Substitutions in a nanobody against a DUF4406 protein

The site on this target, a bacterial DUF4406 domain-containing protein, posed a problem of mixed chemistry. Acidic and small polar side chains lay among hydrophobic ones, across helices, a strand and a loop. Covering such a surface strips water from its polar groups, a cost a binder has to repay with well-placed partners and a close fit. No binder described here was made or tested, and all structures and binding effects were computed.

The target sequence, possibly one domain of a larger protein, was: MKVYLAGPMTGYVGHNFPAFNYAAKVLRDRGFEVINPAELVEDPTKPWEYYMRRDIPLLCECEAIALLPGWTESRGADLEDSIANALGMPEIIVSDYVAPIDQHNIHGKKEPING

The starting nanobody was: QVQLVESGGGLVQAEGSLRLSCLVSGDLFDIGLLGWYRQAPGKQREFVARINKQGTIIYADSVRGRFTISKDNSKKTLYLQMGSLQPEDTAVYYCRLNFLDPYWGQGTQVTVSS

Predicted complex (target, then binder):
């Protein structure tokens, strides 16, 4: 099954790449073919629209969307999930594939806000 | 074009139950992502539960096992059955429909007394 991995990046330490990359490994070890957008970021200074234009076609090529914790707080992941829903794509909850002891690996840390 | 109207909030004792309702007007009920969020005083709005058009449900860890989201397509109504309520569940609860853009209700207050 080809799945698109969605979750928060903006405002997270390291753009949340560790959580994305860990989730992709877990899902690939379970036999999923995973499109992990964190692996495809070449220039993190590019605007949100640049990555959304790249990523929406990739999402549409997948059979399902896989959701990382915190996706509800991400403008990009929120939009991607709404598109997947409109297209009738099944949803995979990444935390369901991760043992309780390892859950911290998929929960990113937000950067501090002023003050 | 799309309006969401919550009801069912109020004051309840700890360990009590409430059922929230959200009536959705417009054409997006059947295809939108429907969910509940809440905002406690001094905190950011947080996710509670969501149901997609396929019926797949996601709960926040803090409410899993205590809250149940459901919908009635014929009535265009989203529900949140809240059980085993605790003072920490005190918040304004918002109904949300997401179809490319999010639509929000005005919120309903839930207060859980100890």
């Amino acid at each position: 099954m080809k799945v698109y991995l969605a979750g928060p990046m903006t405002g997270y330490v390291g753009h949340n790449f560790p959580a994305f990359n860990y989730a992709a490994k877990v899902l690939r070890d379970r036999g999923f073919e995973v499109i992990n957008p964190a692996e495809l970021v070449e220039d993190p200074t590019k605007p949100w629209e640049y990555y959304m234009r790249r990523d929406i076609p990739l999402l549409c090529e997948c059979e399902a969307i896989a959701l990382l914790p915190g996706w509800t707080e991400s403008r990009g992941a929120d939009l991607e999930d709404s598109i997947a829903n409109a297209l009738g794509m099944p949803e995979i909850i990444v935390s369901d594939y991760v043992a309780p002891i390892d859950q911290h690996n998929i929960h990113g840390k937000k950067e501090p806000i002023n003050g | 074009q799309v309006q969401l109207v919550e009801s069912g909030g109020g004051l309840v004792q700890a360990e009590g139950s409430l059922r929230l309702s959200c009536l959705v007007s417009g054409d997006l009920f059947d295809i939108g992502l429907l969910g509940w969020y809440r905002q406690a005083p001094g905190k950011q709005r947080e996710f509670v539960a969501r149901i997609n058009k396929q019926g797949t449900i996601i709960y926040a860890d803090s409410v899993r096992g205590r809250f149940t989201i459901s919908k009635d397509n014929s009535k265009k109504t989203l529900y949140l059955q809240m059980g085993s309520l605790q003072p920490e569940d005190t918040a304004v609860y918002y109904c949300r429909l997401n179809f490319l853009d999010p639509y929000w209700g005005q919120g309903t207050q839930v207060t859980v007394s100890s």

Positions are numbered sequentially along each chain, without an antibody numbering scheme. A script chose the substitutions, all in the nanobody's binding loops, CDR1 to CDR3. Each step was built on and compared with the incumbent, the best design up to then. The starting nanobody, the first incumbent, could not be placed reliably on the target, so its contacts were unknown.

The first step changed N to K at position 98 and L to N at position 100, both in CDR3. Computed against the incumbent, the pair was negative for binding and was dropped. The variant had no reliable placement either, so no contact explained the cost of adding a charge and removing a hydrophobic side chain.

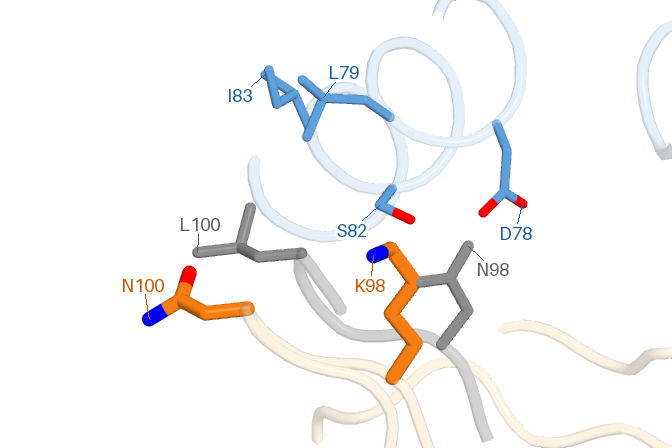
N to K at position 98 and L to N at position 100 are shown with target D78, L79, S82 and I83, with old side chains gray, new ones orange and target residues blue. Each close-up shows one of several predicted models, with close polar atoms joined by dashes; only those that persist from model to model count as bonds in the text.

Step two changed L to H at position 33 in CDR1 and N to H at position 98, neither of which had a known partner. Upon these substitutions, the complex was predicted to form less readily. Its geometry stayed uncertain, and neither histidine could be blamed individually or was kept.

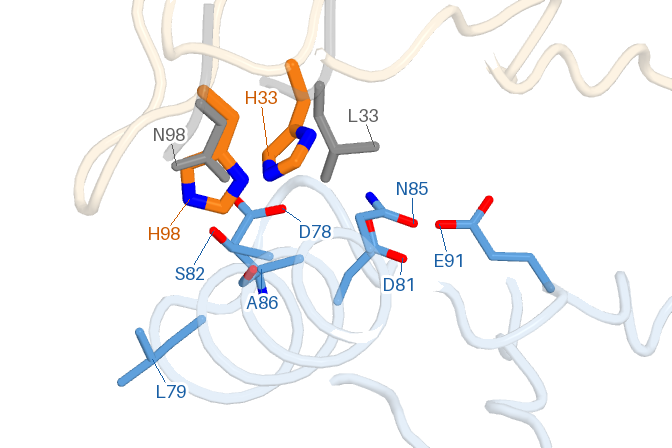
The histidines at positions 33 and 98 are shown with target residues including D78, D81, S82 and N85.

Step three changed L to Y at position 33 and R to P at position 50 in CDR2, again without known contacts. Predicted binding went down, and the pair was discarded. No dependable interface emerged, though proline, which restricts the backbone and lacks an amide hydrogen, may have disturbed the nanobody itself.

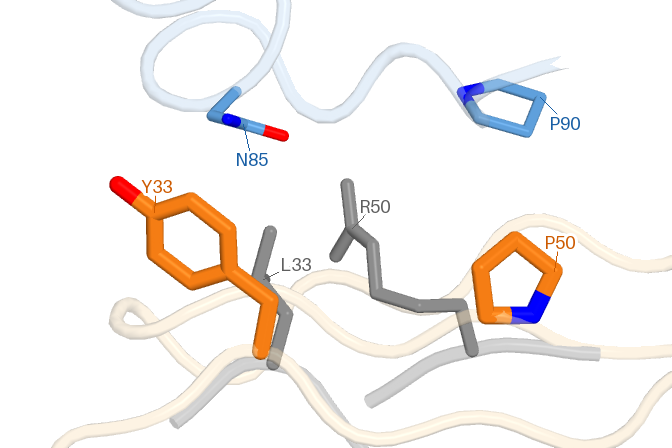
L to Y at position 33 and R to P at position 50 are shown with target N85 and P90, the old binder overlaid on the new pose.

Step four changed K to Q at position 53, a CDR2 residue with no established contact. With glutamine in place, modelled binding was about the same as for the incumbent, which stayed. The placement remained unresolved, and the positive charge seemed to matter little at this stage.

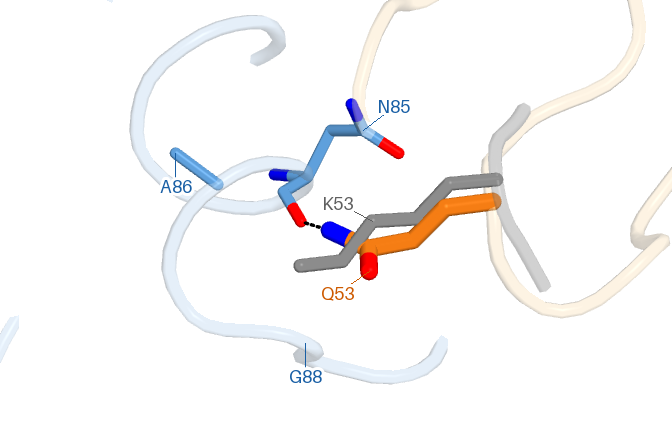
K to Q at position 53 is shown with target N85, A86 and G88.

Step five changed K to D at position 53 and I to L at position 58, both in CDR2 and without assigned partners. The predicted complex seemed more loosely bound, and neither was retained. Since a neutral residue at 53 had been tolerated, repulsion between aspartate and an acidic surface was plausible, but no contacts confirmed it, and the leucine could have contributed.

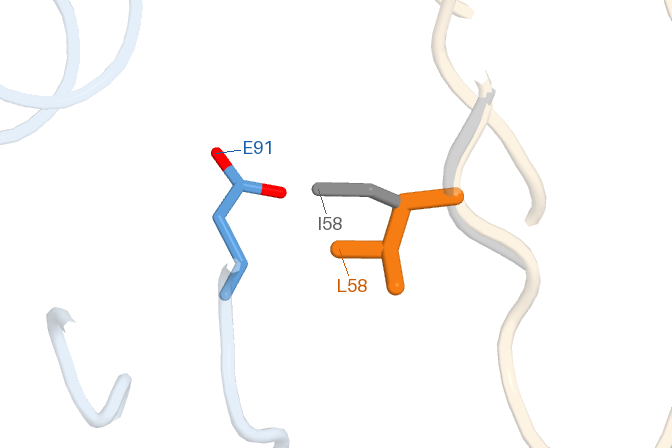
I to L at position 58 is shown with target E91, the old binder overlaid on the new pose.

Step six changed I to A at position 31 in CDR1 and T to I at position 56 in CDR2, whose contacts were likewise unknown. The computed effect was negative for binding, and the incumbent stood. One substitution removed hydrophobic bulk and the other a hydroxyl, but the uncertain complex could not show which mattered.

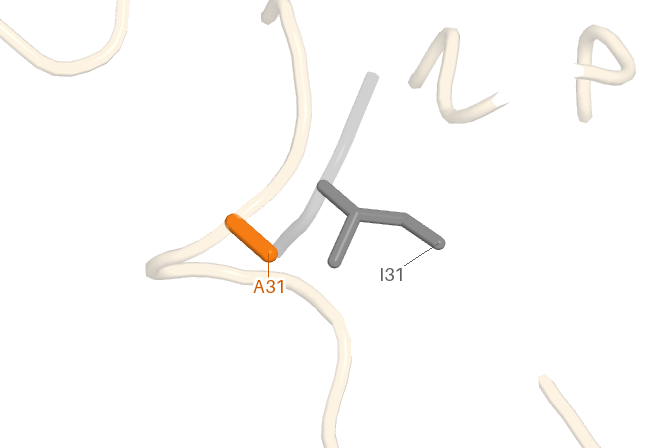
I to A at position 31 is shown, with no target residue near enough to draw.

Step seven changed G to R at position 32 in CDR1 and R to P at position 96 in CDR3, neither yet located against the target. The complex was expected to form less readily, and both were dropped. There were no trustworthy contacts to consult, although losing glycine and gaining proline both narrow the shapes a backbone can adopt.

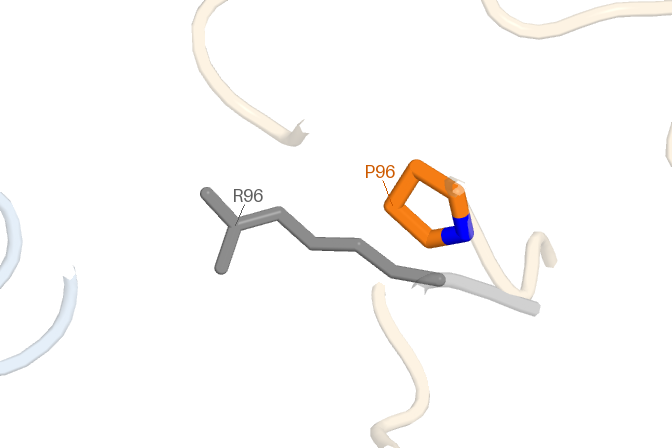
R to P at position 96 is shown with the old binder overlaid on the new pose and no target residue within drawing range.

Step eight changed T to H at position 56 and F to Y at position 99 in CDR3, with no known partner for either. Predicted binding stayed put, as did the incumbent. With the nanobody still unplaced, this said little about how either ring would fit a defined interface.

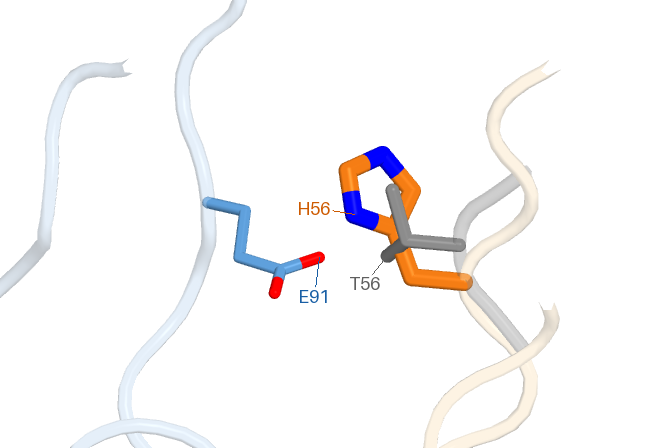
T to H at position 56 is shown with target E91.

Step nine changed only L to N at position 100, whose leucine had no identified contact. With asparagine in place, computed binding was weaker than for the incumbent, and it was rejected. Contacts gave no explanation, but this substitution might have accounted for the first step's loss, leaving the lysine at 98 unjudged.

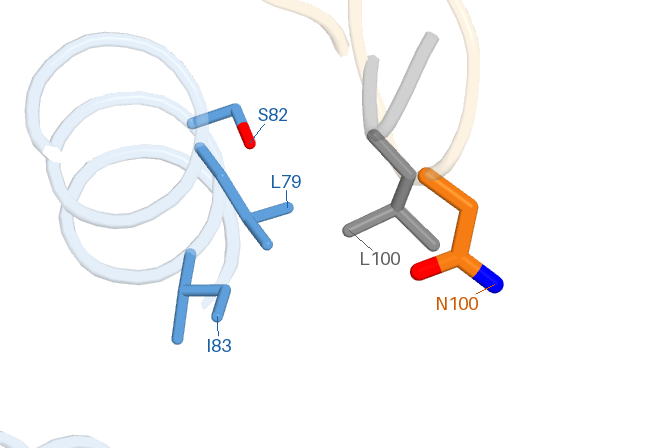
L to N at position 100 is shown with target L79, S82 and I83.

Step ten changed N to T at position 52, another CDR2 residue without a known partner. The modelled complex seemed just as tightly bound, and the incumbent remained. One small, neutral polar side chain apparently stood in for another, though the placement was still unreliable.

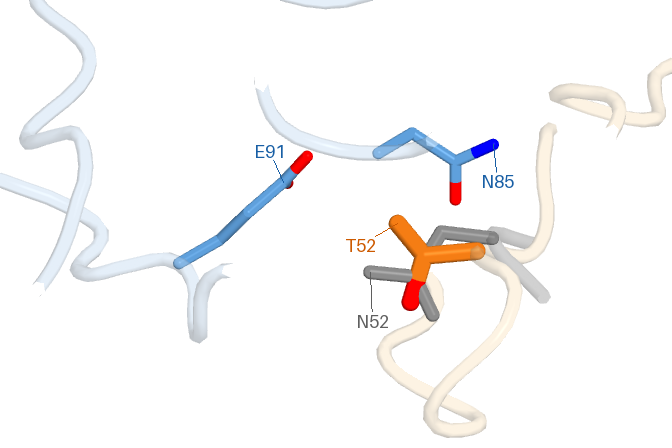
N to T at position 52 is shown with target N85 and E91.

Step eleven changed N to E at position 52, replacing the same asparagine. Computed against the incumbent, this was negative for binding and was not kept. Again no contacts could be trusted, but the contrast with threonine suggested that extra length or negative charge was unwelcome here.

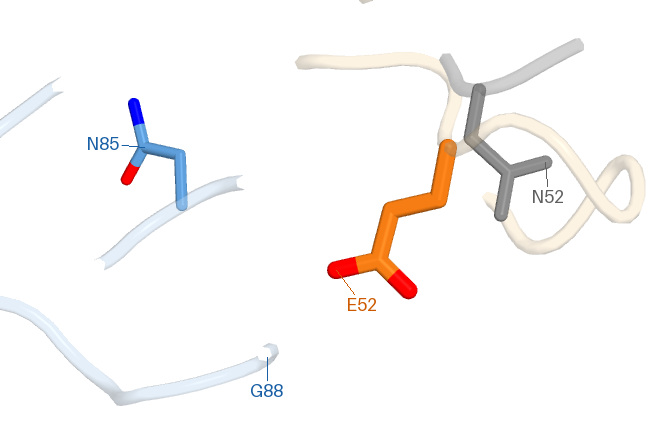
N to E at position 52 is shown with target N85 and G88, the old binder overlaid on the new pose.

Step twelve changed I to Y at position 31 and L to F at position 33, two CDR1 residues with undetermined contacts. The complex was predicted to form less readily, and the pair was set aside, its geometry unresolved. Three different rings at 33 had now accompanied losses, hinting at limited room, though each came with a second substitution.

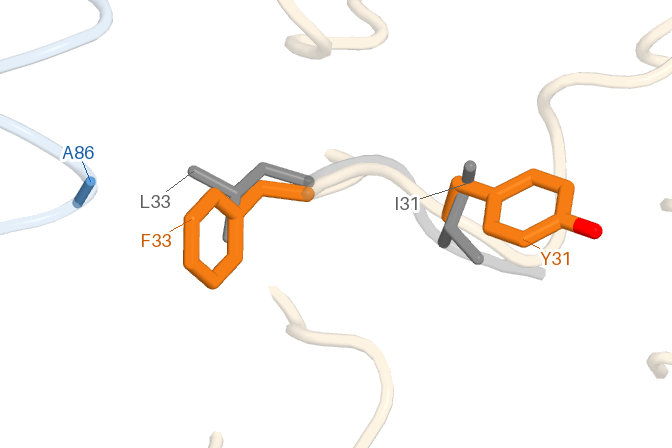
L to F at position 33 and I to Y at position 31 are shown with target A86, the old binder overlaid on the new pose.

Step thirteen changed I to L at position 31 and N to R at position 98, neither with a known contact. Predicted binding went up, and this design became the incumbent, the first with a well-defined placement. Binder R98 formed a salt bridge with target D78 and lay against D78, L79 and S82, while the backbone of binder L31 hydrogen-bonded to target N85. Arginine plausibly suited this helical patch because its long chain could cover nonpolar surface while its charged tip reached the acid. Leucine may have helped CDR1 settle, however, and the credit could not be divided.

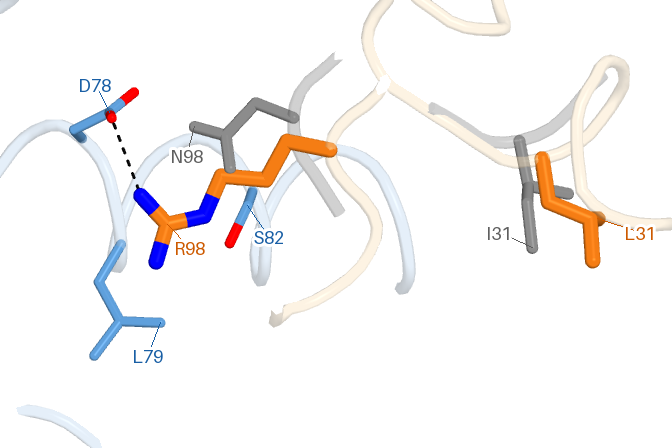
N to R at position 98 and I to L at position 31 are shown with target D78, L79 and S82.

Step fourteen changed Q to E at position 54 in CDR2 and F to W at position 99. The glutamine had touched target G88 and hydrogen-bonded to its backbone, and the phenylalanine had rested on target A86. With both substitutions in place, modelled binding was about the same as for the incumbent, and neither was adopted. Binder E54 had no persistent contact, perhaps because a carboxylate cannot donate a hydrogen bond as an amide can. Binder W99 still covered A86 and added a backbone hydrogen bond to target S82, while binder R98 stopped lying against target D78. Gains and losses may have cancelled.

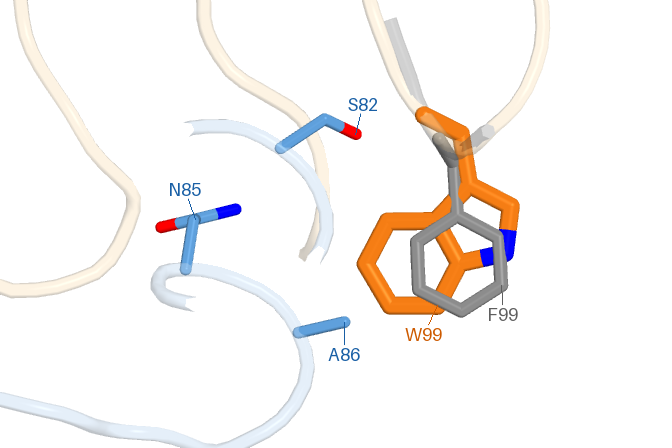
F to W at position 99 is shown with target S82, N85 and A86.

Step fifteen changed R to H at position 50, where the arginine had formed salt bridges with target D81 and E91. The predicted complex seemed more tightly bound, and it became the incumbent. Binder H50 leaned on target W71 and hydrogen-bonded to E91. Binder I58 gained contact with E91, while binder L33 lost contact with target S82. The compact polar ring may have fitted beside the tryptophan better than arginine did. Salt bridges carry a heavy cost in displaced water, and these two may have been worth less than they looked.

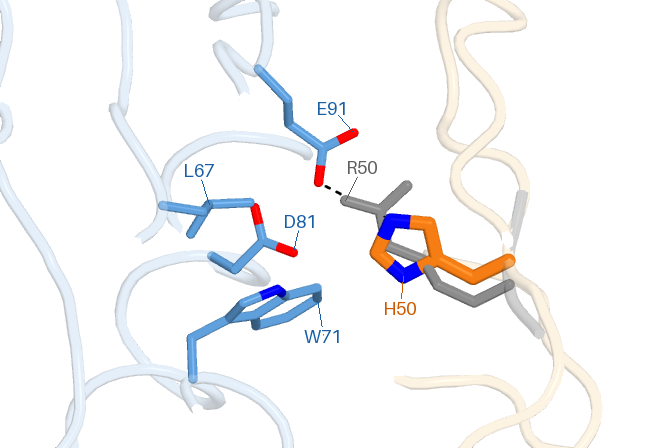
R to H at position 50 is shown with target L67, W71, D81 and E91.

Step sixteen changed K to N at position 53 and I to P at position 58. The lysine had touched target N85, made a backbone hydrogen bond to it and hydrogen-bonded to the backbone of A86, while the isoleucine had lain against target E91 and I93. The computed effect was positive for binding, and both were carried into a new incumbent. Binder N53 kept the N85 contacts but not the A86 bond, and binder P58 added target W71 to E91 and I93. Binder F47, in the framework, also reached W71, binder G32 gained a backbone hydrogen bond to N85, and binder L33 regained target S82. Binder H50 and N52 lost their hydrogen bonds to E91, and N52 no longer pressed against N85. Proline's compact ring may have let the nanobody sit closer to the tryptophan, although the asparagine could have shared responsibility.

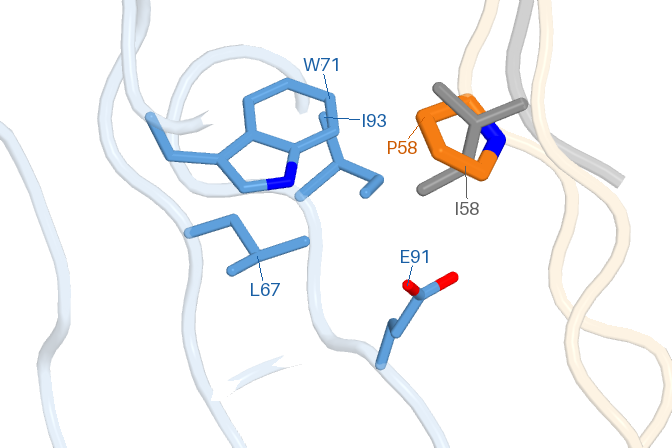
I to P at position 58 is shown with target L67, W71, E91 and I93.

Step seventeen changed L to K at position 31 and P to I at position 58. The leucine had made a backbone hydrogen bond to target N85, and the proline had touched target W71, E91 and I93. Upon these substitutions, the complex was predicted to form far less readily, and the incumbent stood. Binder K31 kept the backbone bond, but binder I58 and F47 both lost W71, and binder G32 and N52 lost hydrogen bonds to N85. Binder H50 recovered W71 and E91, and binder N53 bonded to the backbone of N85, apparently without compensating. The loss seemed too large for merely undoing the proline, which cast suspicion on the lysine.

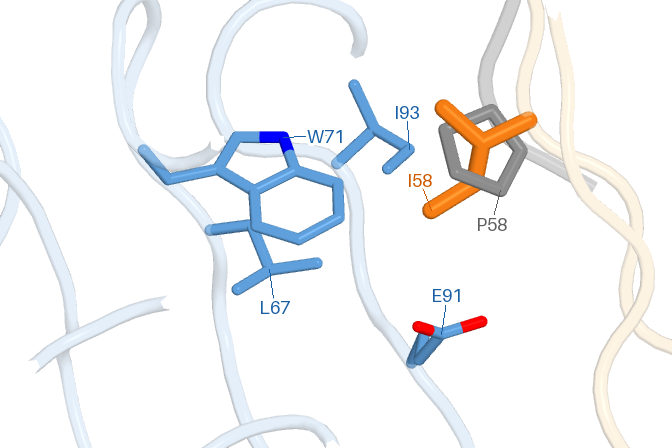
P to I at position 58 is shown with target L67, W71, E91 and I93.

Step eighteen changed L to K at position 31 and T to H at position 56. The leucine had its backbone bond to target N85, while the threonine had nestled against target P90 and E91, hydrogen-bonding to both the backbone and side chain of E91. Predicted binding went down sharply, and the pair was rejected. Binder K31 again kept its bond, but binder H56 only grazed E91. Binder L33 lost target S82 and binder P58 lost target W71, although binder H50 regained W71 and E91. Histidine probably could not reproduce threonine's close fit, a defect that might have been hidden in step eight, when there was no settled interface to disrupt. Lysine at 31 had now accompanied two large losses, but it was never tried alone and its own contact explained neither.

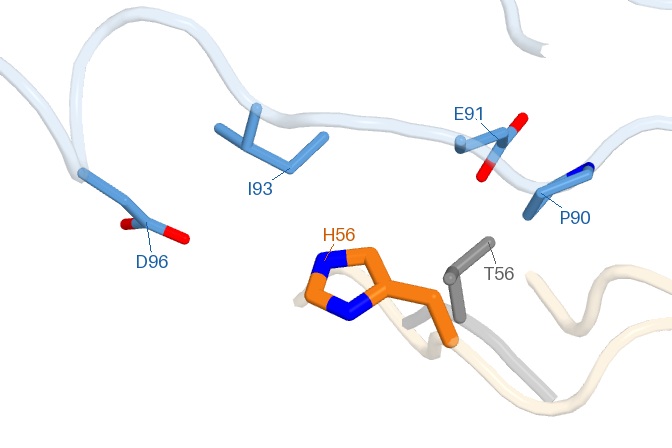
T to H at position 56 is shown with target P90, E91, I93 and D96.

The best design overall came from step sixteen and carried L31, H50, N53, P58 and R98 as its substitutions. It was predicted to bind far better than the starting nanobody, through a confidently modelled interface.

Its sequence was: QVQLVESGGGLVQAEGSLRLSCLVSGDLFDLGLLGWYRQAPGKQREFVAHINNQGTIPYADSVRGRFTISKDNSKKTLYLQMGSLQPEDTAVYYCRLRFLDPYWGQGTQVTVSS

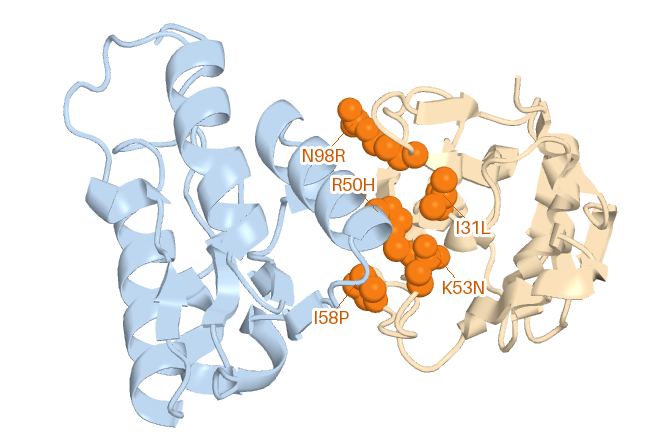
The final complex is shown with the target pale blue, the binder pale orange and the side chains that differ from the start as orange spheres.

The predictions favored meeting this target's acids selectively. Binder R96 and R98 both formed salt bridges with target D78, with R98 also covering L79 and S82. At binder position 50, histidine was preferred to a doubly salt-bridged arginine, though it kept no steady contact in the final complex. Target N85 called for neutral hydrogen bonding, supplied by the backbones of binder L31, G32 and N53 and by N52, which also bonded to the backbone of target M89. Target E91 was served by the small hydroxyl side chain of binder T56, while the amide-bearing binder Q54 lay along the target loop from G88 to P90.

Nonpolar contacts completed the favored surface: binder L33 against target D81, S82 and N85, aromatic F99 on target A86, aromatic F47 on target W71 and T72, and compact P58 across target W71, E91 and I93. The predictions argued against glutamate at binder position 52 and asparagine at 100, each tried alone. On the weaker evidence of paired substitutions, they also favored avoiding lysine at 31, rings at 33, aspartate at 53, a bulky replacement for T56, and proline at 50 or 96.